Researcher: A leucine on one strand of a bacterial DUF3127 domain-containing protein anchors this site, with a glutamate and a patch of valines nearby. That protein is the target, and the binder is a nanobody, numbered sequentially along its chain.

The target sequence is: MSQFSSIIEVLAVENEERTSKRTGNKFTHFAARCVLRNDKNEVVTVGTLRSDQIIPELRDQVKTGLFAATFSLRVADWGDSKGDIVSVLTGFTPAAARVPQQPKAAA

The starting binder is: EVQLVESGGGLVQPGGSLRLSCAASGFTLDNNTMGWFRQAPGQEREFVALILWSNGATDYEDSAKGRFTISRDNAKNTVYLQMNSLKPEDTGVYFCAALILDLETGEIKHYWGQGTQVTVSS

Computed backbone of the complex, before any changes:
Amino acid sequence: MSQFSSIIEVLAVENEERTSKRTGNKFTHFAARCVLRNDKNEVVTVGTLRSDQIIPELRDQVKTGLFAATFSLRVADWGDSKGDIVSVLTGFTPAAARVPQQPKAAA
Amino acid sequence: EVQLVESGGGLVQPGGSLRLSCAASGFTLDNNTMGWFRQAPGQEREFVALILWSNGATDYEDSAKGRFTISRDNAKNTVYLQMNSLKPEDTGVYFCAALILDLETGEIKHYWGQGTQVTVSS
């Protein structure tokens, strides 16, 4: 089973129904704006978690905060990422009860 | 206390440019995120752009990519939003935000300025 964990900080969540101006069909817009942290809980960069990078059951549960998140790899089978290996969020829990101590910089 | 003061809004024709500024004080900026959100009348406040203070990494909502640039000036504790190729759809009140993680609770505290109006019309 190929899973890995990471600490993510969710800054903002966009989860709303939209209507296509071209077709009139409804669709769900999902984007979670995140800060990515490494295994030592150090800030690395920012990025966006989109609807094809989270299992559908979790989309309504994503909220702002610090989380210990579990990811699995898959190959995207549609959209602009078709054929790409992508990480998919499959679980997360609040991380507030544990605050890893950041290592000091080497003198 | 956290204080965020925006400036630089105004009326501009489509295709024009504006540069918004946000002076920040009252908190330590390291490891925190600053950003811009906008709100049009009758709509929810929408994400526009964010920047990590520590290393300058950025993210943008899709329609802003290639037109807007968020930046920072560490010496002035100021965040900027350069908005080019403005469209009527960009009209709204732009809010500077400080997004501050409380490591003990894991909550993101959102601090907002009073907003600056941007109007794009002919």

Modeller: The structures and binding effects here are all computed, not measured. That target leucine, Leu11, meets the binder's Thr33, Leu99 and Ile108, while the binder's CDR2 loop covers the valines.

Researcher: Are Ser54Gly, Leu99Thr and Leu101Ala together deleterious to binding?

Modeller: Yes, they are predicted to be deleterious. In the starting binder, CDR3's Leu99 rests against target Leu11, Leu101 meets target Glu9 and Leu66, and CDR2's Ser54 grazes target Val43. The new design cannot be placed reliably. Shortening both leucines may remove useful nonpolar surface. The start remains the incumbent.

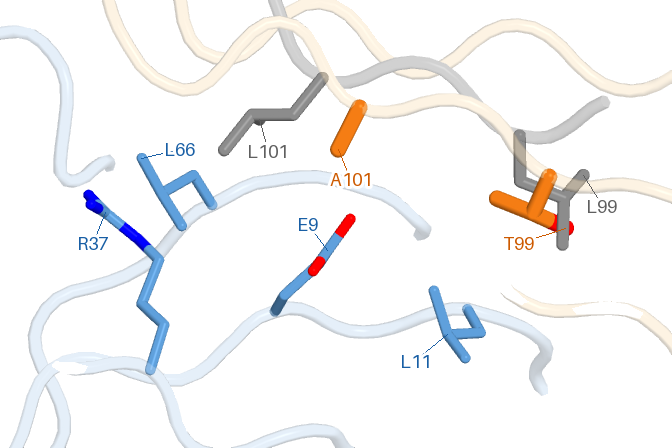
Leu101Ala and Leu99Thr, with old side chains gray and new ones orange, beside target Glu9, Leu11, Arg37 and Leu66 in blue. In every panel, a dashed line is a polar contact in that particular model; only those that persist from model to model count as bonds in the text.

Researcher: Evaluate Leu99Ile, Thr105Tyr and Gly106Val: better binder, worse or equivalent?

Modeller: A worse binder, by prediction. Within CDR3, Leu99 contacts target Leu11, Thr105 has no consistent partner, and Gly106 shares a backbone hydrogen bond with target Leu66. The changed binder's position is uncertain. Valine might restrict a bend that glycine allows, but its effect is not isolated.

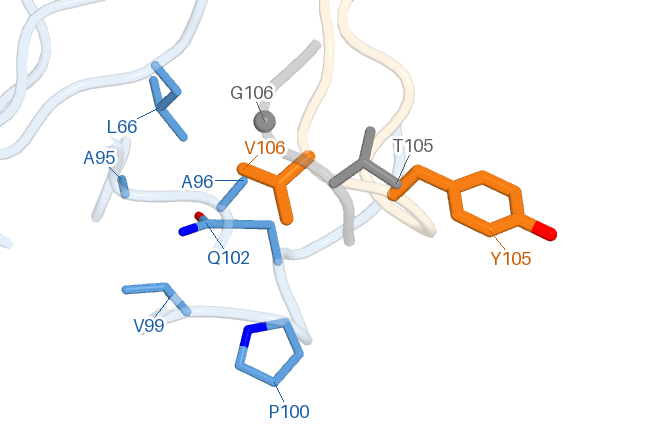
Gly106Val and Thr105Tyr, with target Leu66, Ala95, Ala96 and Val99.

Researcher: Tell me plainly whether Ile108Thr helps or harms.

Modeller: It helps predicted binding. This CDR3 isoleucine lies against target Glu9, Leu11, Thr64 and Gly65. Threonine keeps only Glu9 but hydrogen-bonds to it, so a hydroxyl seems to suit that acidic neighbour better than hydrocarbon does. Binder Asn31 also gains hydrogen bonds to target Arg37 and Val43, and binder Leu101 reaches that arginine. This becomes the incumbent.

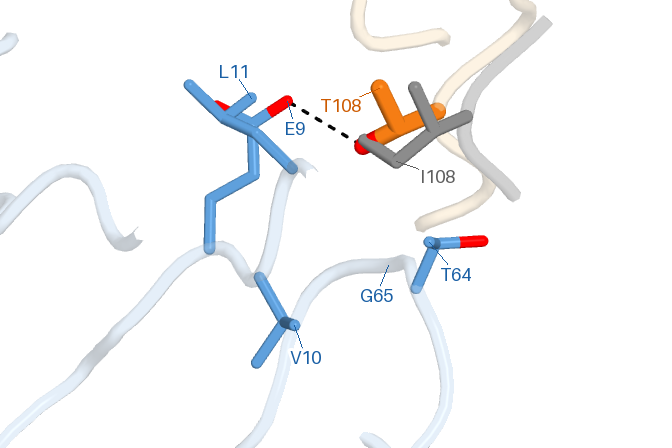
Ile108Thr, with target Glu9, Leu11, Thr64 and Gly65.

Researcher: What happens to binding with Asn31Phe, Leu99Ile and His110Tyr?

Modeller: It is predicted to fall sharply. In the incumbent, CDR1's Asn31 and CDR3's His110 hydrogen-bond to the target backbone at Val43 and Leu11 respectively, and binder Leu99 also touches that leucine. Bulkier rings may disrupt those bonds, though there is no dependable new structure to show it.

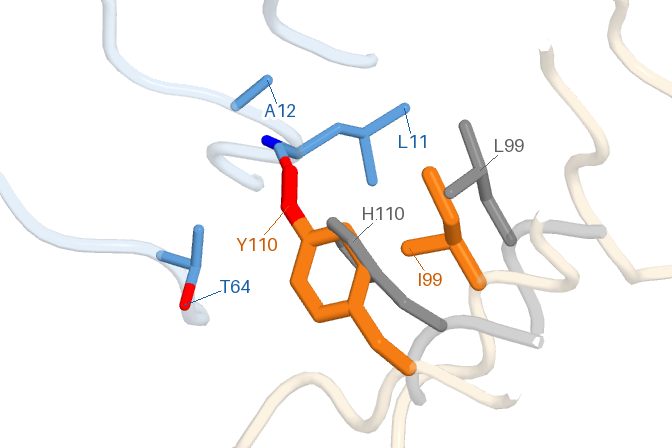
His110Tyr and Leu99Ile, with target Leu11, Ala12 and Thr64.

Researcher: Characterise the effect of Leu52Val.

Modeller: Favourable: modelled binding improves. This CDR2 leucine spans target Val35, Val43, Thr45 and Val46. Valine retains Val43 and Val46, and binder Ala57 now reaches Val46 too. The shorter side chain plausibly lets the loop settle closer to the nonpolar patch. The change is carried forward with Ile108Thr.

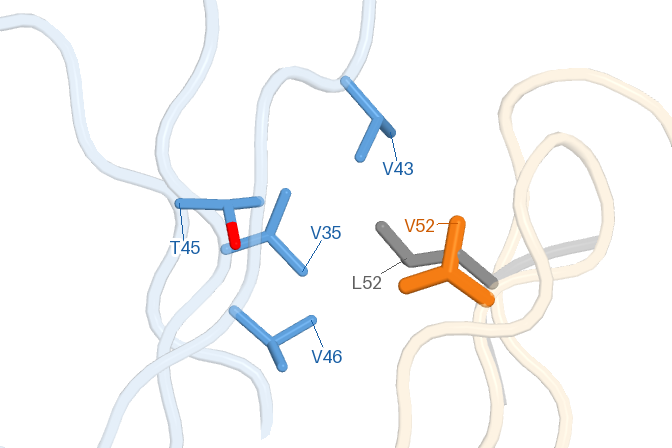
Leu52Val, with target Val35, Val43, Thr45 and Val46.

Researcher: Is Asn31His deleterious?

Modeller: No, it is predicted to be about neutral. Histidine loses asparagine's hydrogen bonds to the target backbone at Asn41 and Val43, while its own backbone still bonds to target Arg37. Those side-chain bonds appear dispensable here. The incumbent keeps asparagine.

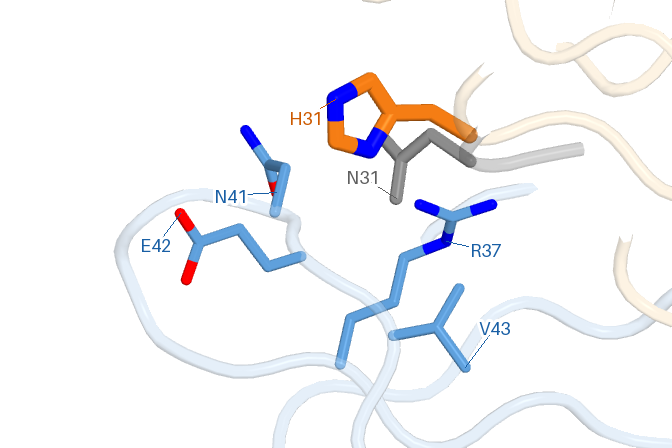
Asn31His, with target Arg37, Asn41, Glu42 and Val43.

Researcher: Do Ser54Arg, Leu99Ile and Lys109Tyr make a better, worse or equivalent binder?

Modeller: A far worse one, in the predictions. Beforehand, binder Ser54 skims target Val43, binder Leu99 meets target Leu11, and CDR3's Lys109 has no regular partner. Afterwards no credible arrangement emerges. Arginine may be awkward beside the valines, but any of the changes could contribute.

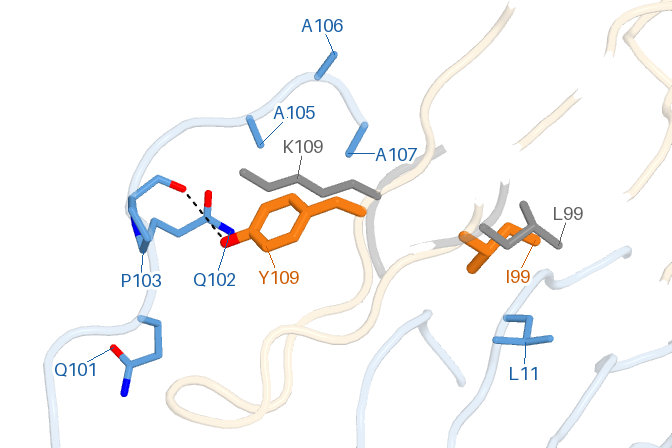
Leu99Ile and Lys109Tyr, with target Leu11, Gln101, Gln102 and Pro103.

Researcher: Does Val52Trp help or harm?

Modeller: It harms predicted binding severely. Valine fits against target Val43 and Val46, whereas with tryptophan the binder has no clear placement. Its double ring is probably too large for that space.

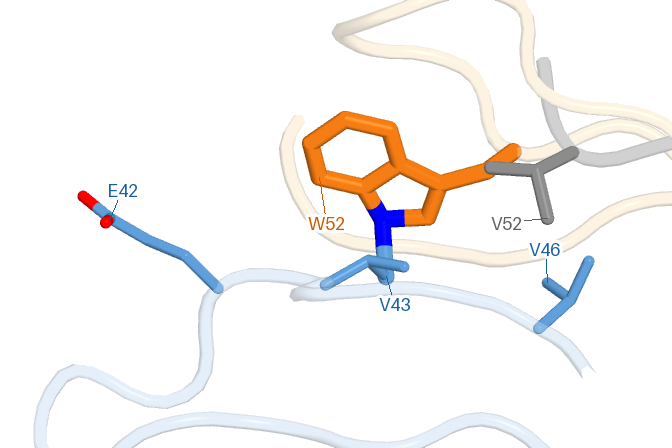
Val52Trp, with target Glu42, Val43 and Val46.

Researcher: Suppose Ser54Ile, Asp59Thr and Thr105Gly go in. What happens?

Modeller: Computed binding drops steeply. In CDR2, Thr59 preserves aspartate's hydrogen bond to target Thr48 and adds contact with target Val46, while Ile54 loses serine's faint touch on target Val43. Binder position 105 still brushes target Ala96. Elsewhere, binder Leu50 and Ala57 leave Val46, the former moving to target Leu11, and binder His110 loses its bond to that leucine's backbone. These indirect losses may outweigh the gains.

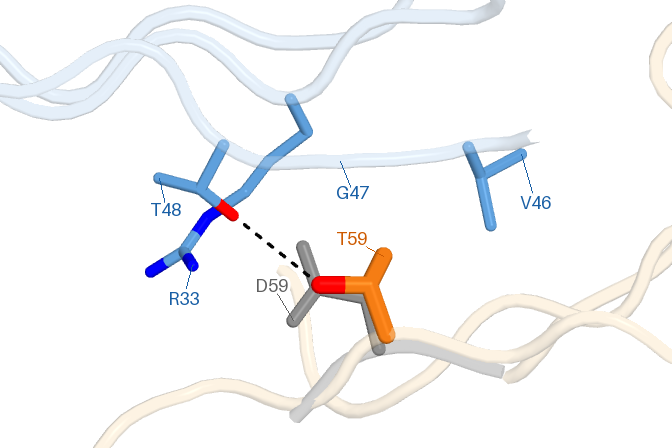
Asp59Thr, with target Arg33, Val46, Gly47 and Thr48.

Researcher: How would you characterise Asp59Asn, Leu103Thr and Thr108Lys?

Modeller: Very unfavourable: predicted binding suffers greatly. The incumbent's Asp59 bonds to target Thr48, its Leu103 leans on target Asn41, and its Thr108 bonds to target Glu9. Lysine could in principle pair with that glutamate, but may be too long. The new complex is too uncertain to reveal a cause.

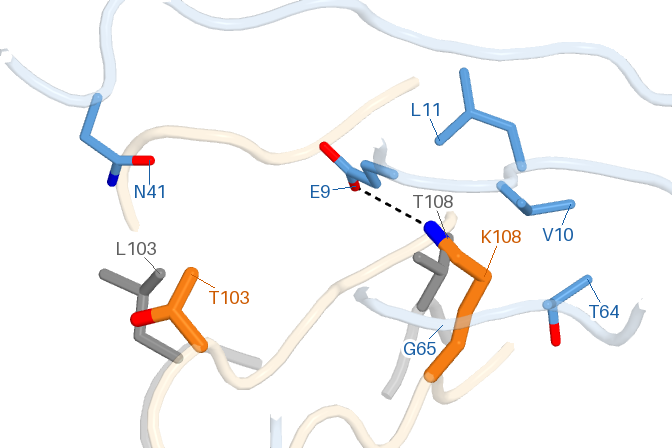
Thr108Lys and Leu103Thr, with target Glu9, Leu11, Asn41 and Gly65.

Researcher: Is Thr33Val deleterious to binding?

Modeller: Yes, according to the prediction. This CDR1 residue keeps target Leu11 and adds target Val43 and Val46, a reasonable chemical match. However, binder Leu50 and Ala57 trade Val46 for target Leu11 and Thr45 respectively, and binder Asn31 loses its bond to target Arg37. Valine may be gaining its place at its neighbours' expense.

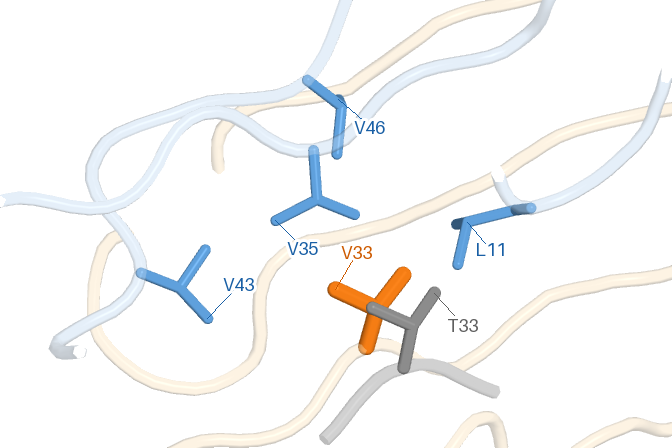
Thr33Val, with target Leu11, Val35, Val43 and Val46.

Researcher: Evaluate Leu99Ile alone: better, worse or equivalent?

Modeller: A worse binder, as modelled. Both isomers contact target Leu11, but binder Thr108 loses its hydrogen bond to target Glu9 while picking up target Gly65, and binder Asn31 loses its bonds to target Asn41 and Val43. Branching nearer the backbone may nudge the loops out of alignment. That could contribute to the earlier losses involving this change.

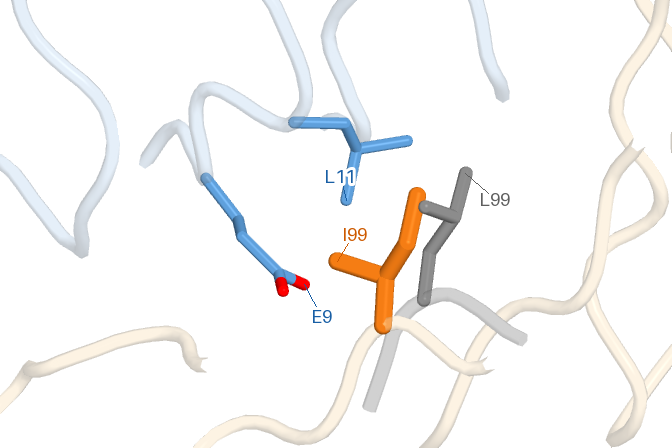
Leu99Ile, with target Glu9 and Leu11.

Researcher: Plainly, does Leu101Gln help or harm?

Modeller: It is expected to harm binding badly. This CDR3 leucine lies against target Glu9, Arg37 and Leu66; with glutamine, no trustworthy complex appears. Even charged residues have hydrocarbon stems, which may explain why a nonpolar side chain suits this spot.

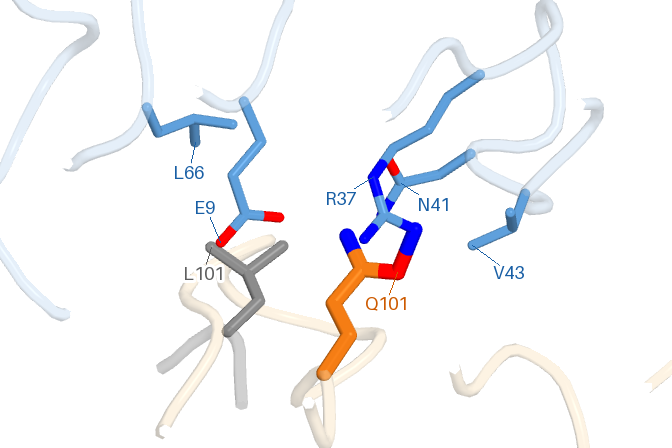
Leu101Gln, with target Glu9, Arg37 and Leu66.

Researcher: If Val52Met is introduced, what happens to binding?

Modeller: The prediction is a large decrease. Methionine keeps target Val43 and Val46 and adds Thr45, and binder Asp59 gains a salt bridge to target Arg33. Yet binder Ala57 leaves Val46, and binder Asn31 loses its bonds to the target backbone. The longer side chain seems to prop neighbouring residues away.

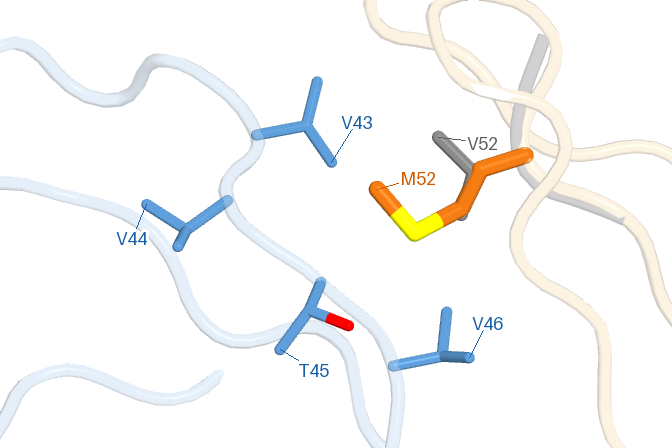
Val52Met, with target Val43, Val44, Thr45 and Val46.

Researcher: Characterise the effect of Val52Phe.

Modeller: Strongly unfavourable for predicted binding. Valine's fit against target Val43 and Val46 gives way to an ill-defined complex. Leucine, methionine, tryptophan and phenylalanine all trail valine, which suggests a size limit here.

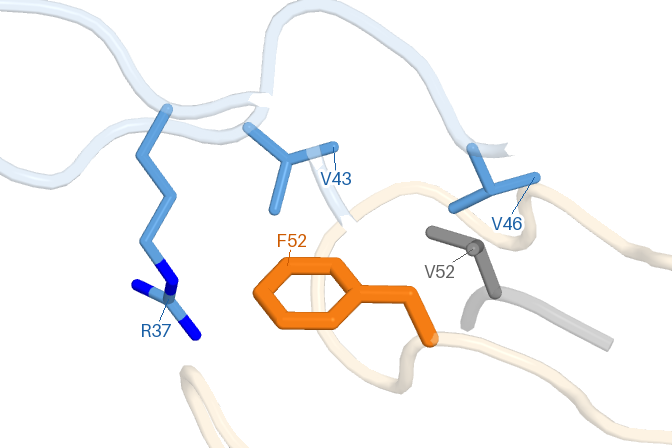
Val52Phe, with target Arg37, Val43 and Val46.

Researcher: Are Thr33Val, Leu50Val and Lys109Tyr deleterious together?

Modeller: No, they are predicted to be advantageous. The binder shifts, its residue 33 moving from target Leu11 to target Val35, Val43 and Val46. In CDR2, Val50 keeps leucine's contact with Val46 and adds Leu11. Binder Tyr109, like the lysine, has no lasting partner, and binder Phe47 replaces Phe37 against target Ala12. Since Thr33Val alone does worse, the smaller residue 50 may make room for it, though a contribution from tyrosine cannot be excluded. All three changes enter the incumbent.

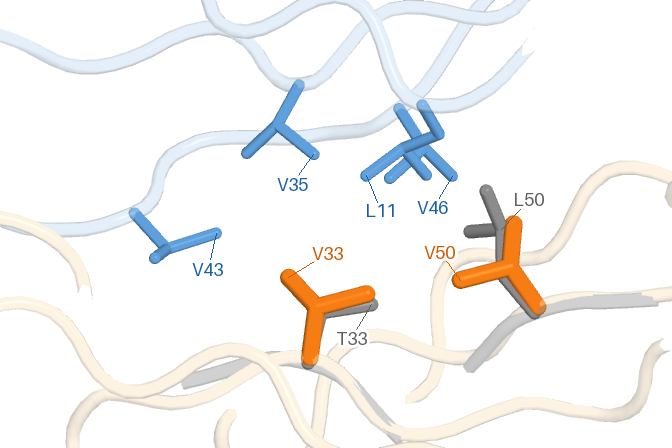
Thr33Val and Leu50Val, with the old binder overlaid on the new pose, beside target Leu11, Val35, Val43 and Val46.

Researcher: Is the binder better, worse or equivalent with Glu107Arg?

Modeller: Roughly equivalent, by prediction. This CDR3 position exchanges contact with target Arg98 for target Ala97. Reversing the charge matters little, suggesting that no important ion pair is involved. Glutamate stays.

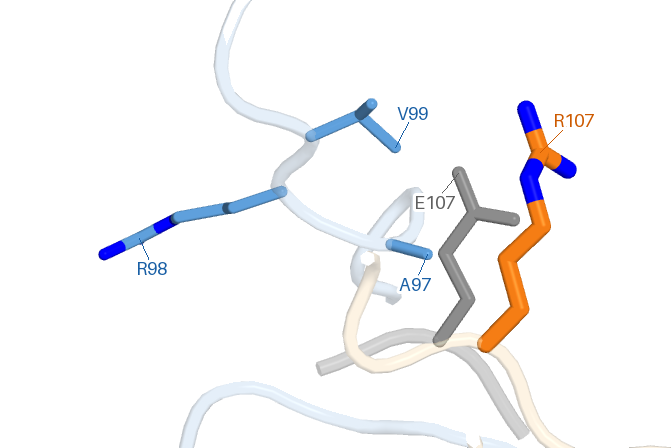
Glu107Arg, with target Ala97, Arg98 and Val99.

Researcher: Do Thr58Asn, Gly106Asp and His110Ile help or harm?

Modeller: They harm modelled binding greatly. The binder moves, though CDR2's residue 58 still just skims target Val46. Binder residue 106 swaps a backbone bond to target Arg37 for a bond to target Asn41. Binder residue 110 gives up its hydrogen bond to target Glu9 and rests on target Arg98 instead. The replacements seem to secure CDR3 less well.

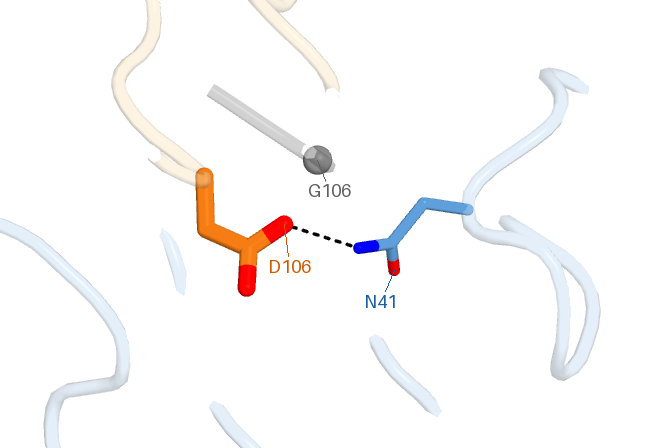
Gly106Asp, with the old binder overlaid on the new pose, beside target Asn41.

Researcher: What happens to binding with Leu103Asn, Gly106Asp and His110Asn?

Modeller: It is predicted to decrease sharply. The incumbent's Leu103 touches target Glu42 and bonds through its backbone to target Asn41; asparagine holds neither. Binder residues 106 and 110 lose their bonds to target Arg37 and Glu9, leaving only glancing contacts. CDR3 probably loosens, although no single change can be blamed.

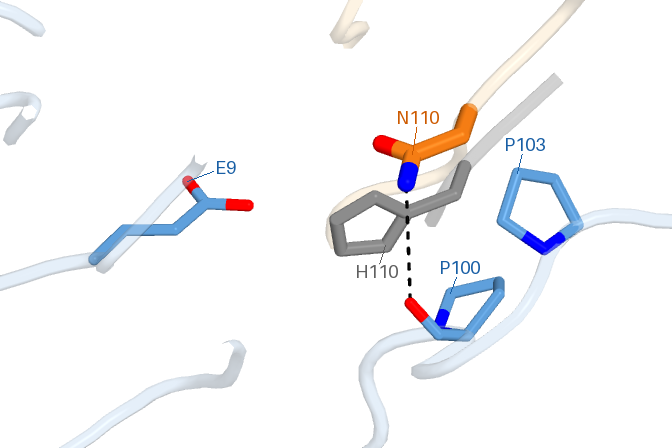
His110Asn, with target Glu9, Pro100 and Pro103.

Researcher: Which design is best overall?

Modeller: The incumbent carrying Thr33Val, Leu50Val, Leu52Val, Ile108Thr and Lys109Tyr. Its interface is confidently modelled, and it is predicted to bind far better than the start.

Its sequence is: EVQLVESGGGLVQPGGSLRLSCAASGFTLDNNVMGWFRQAPGQEREFVAVIVWSNGATDYEDSAKGRFTISRDNAKNTVYLQMNSLKPEDTGVYFCAALILDLETGETYHYWGQGTQVTVSS

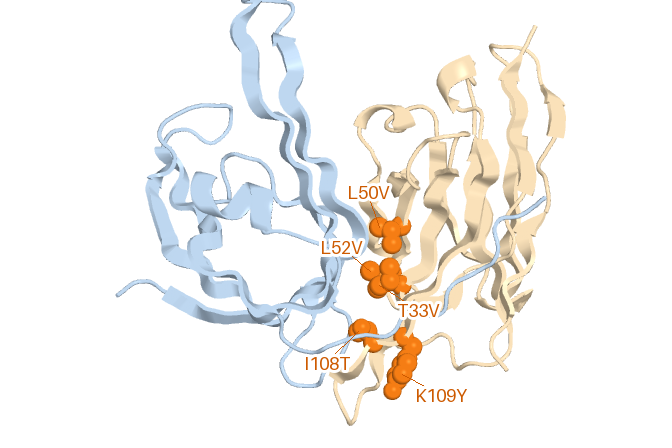
The whole final complex, with the target pale blue, the binder pale orange and side chains that differ from the start as orange spheres.

Researcher: What does this target want from a binder?

Modeller: The predictions favour compact nonpolar side chains over target Leu11, Val35, Val43 and Val46. That means valine at binder position 52, and valines at 33 and 50 introduced together, a pairing seen only alongside Tyr109.

In CDR3, they favour leucines at 99 and 101, with Thr108 and His110 donating hydrogen bonds to target Glu9. The backbones of binder Leu103 and Gly106 engage target Asn41 and Arg37. Outside that loop, binder Asp59 bonds to target Thr48, and framework Asp62, never varied, forms salt bridges with target Arg33 and Arg50.

They argue against larger side chains at binder position 52, isoleucine at 99 and glutamine at 101. Replacing binder Asp59, Leu103, Gly106 or His110 also looks risky, though that evidence comes only from combined changes. Above all, they caution against gaining contact at one position by displacing its neighbours.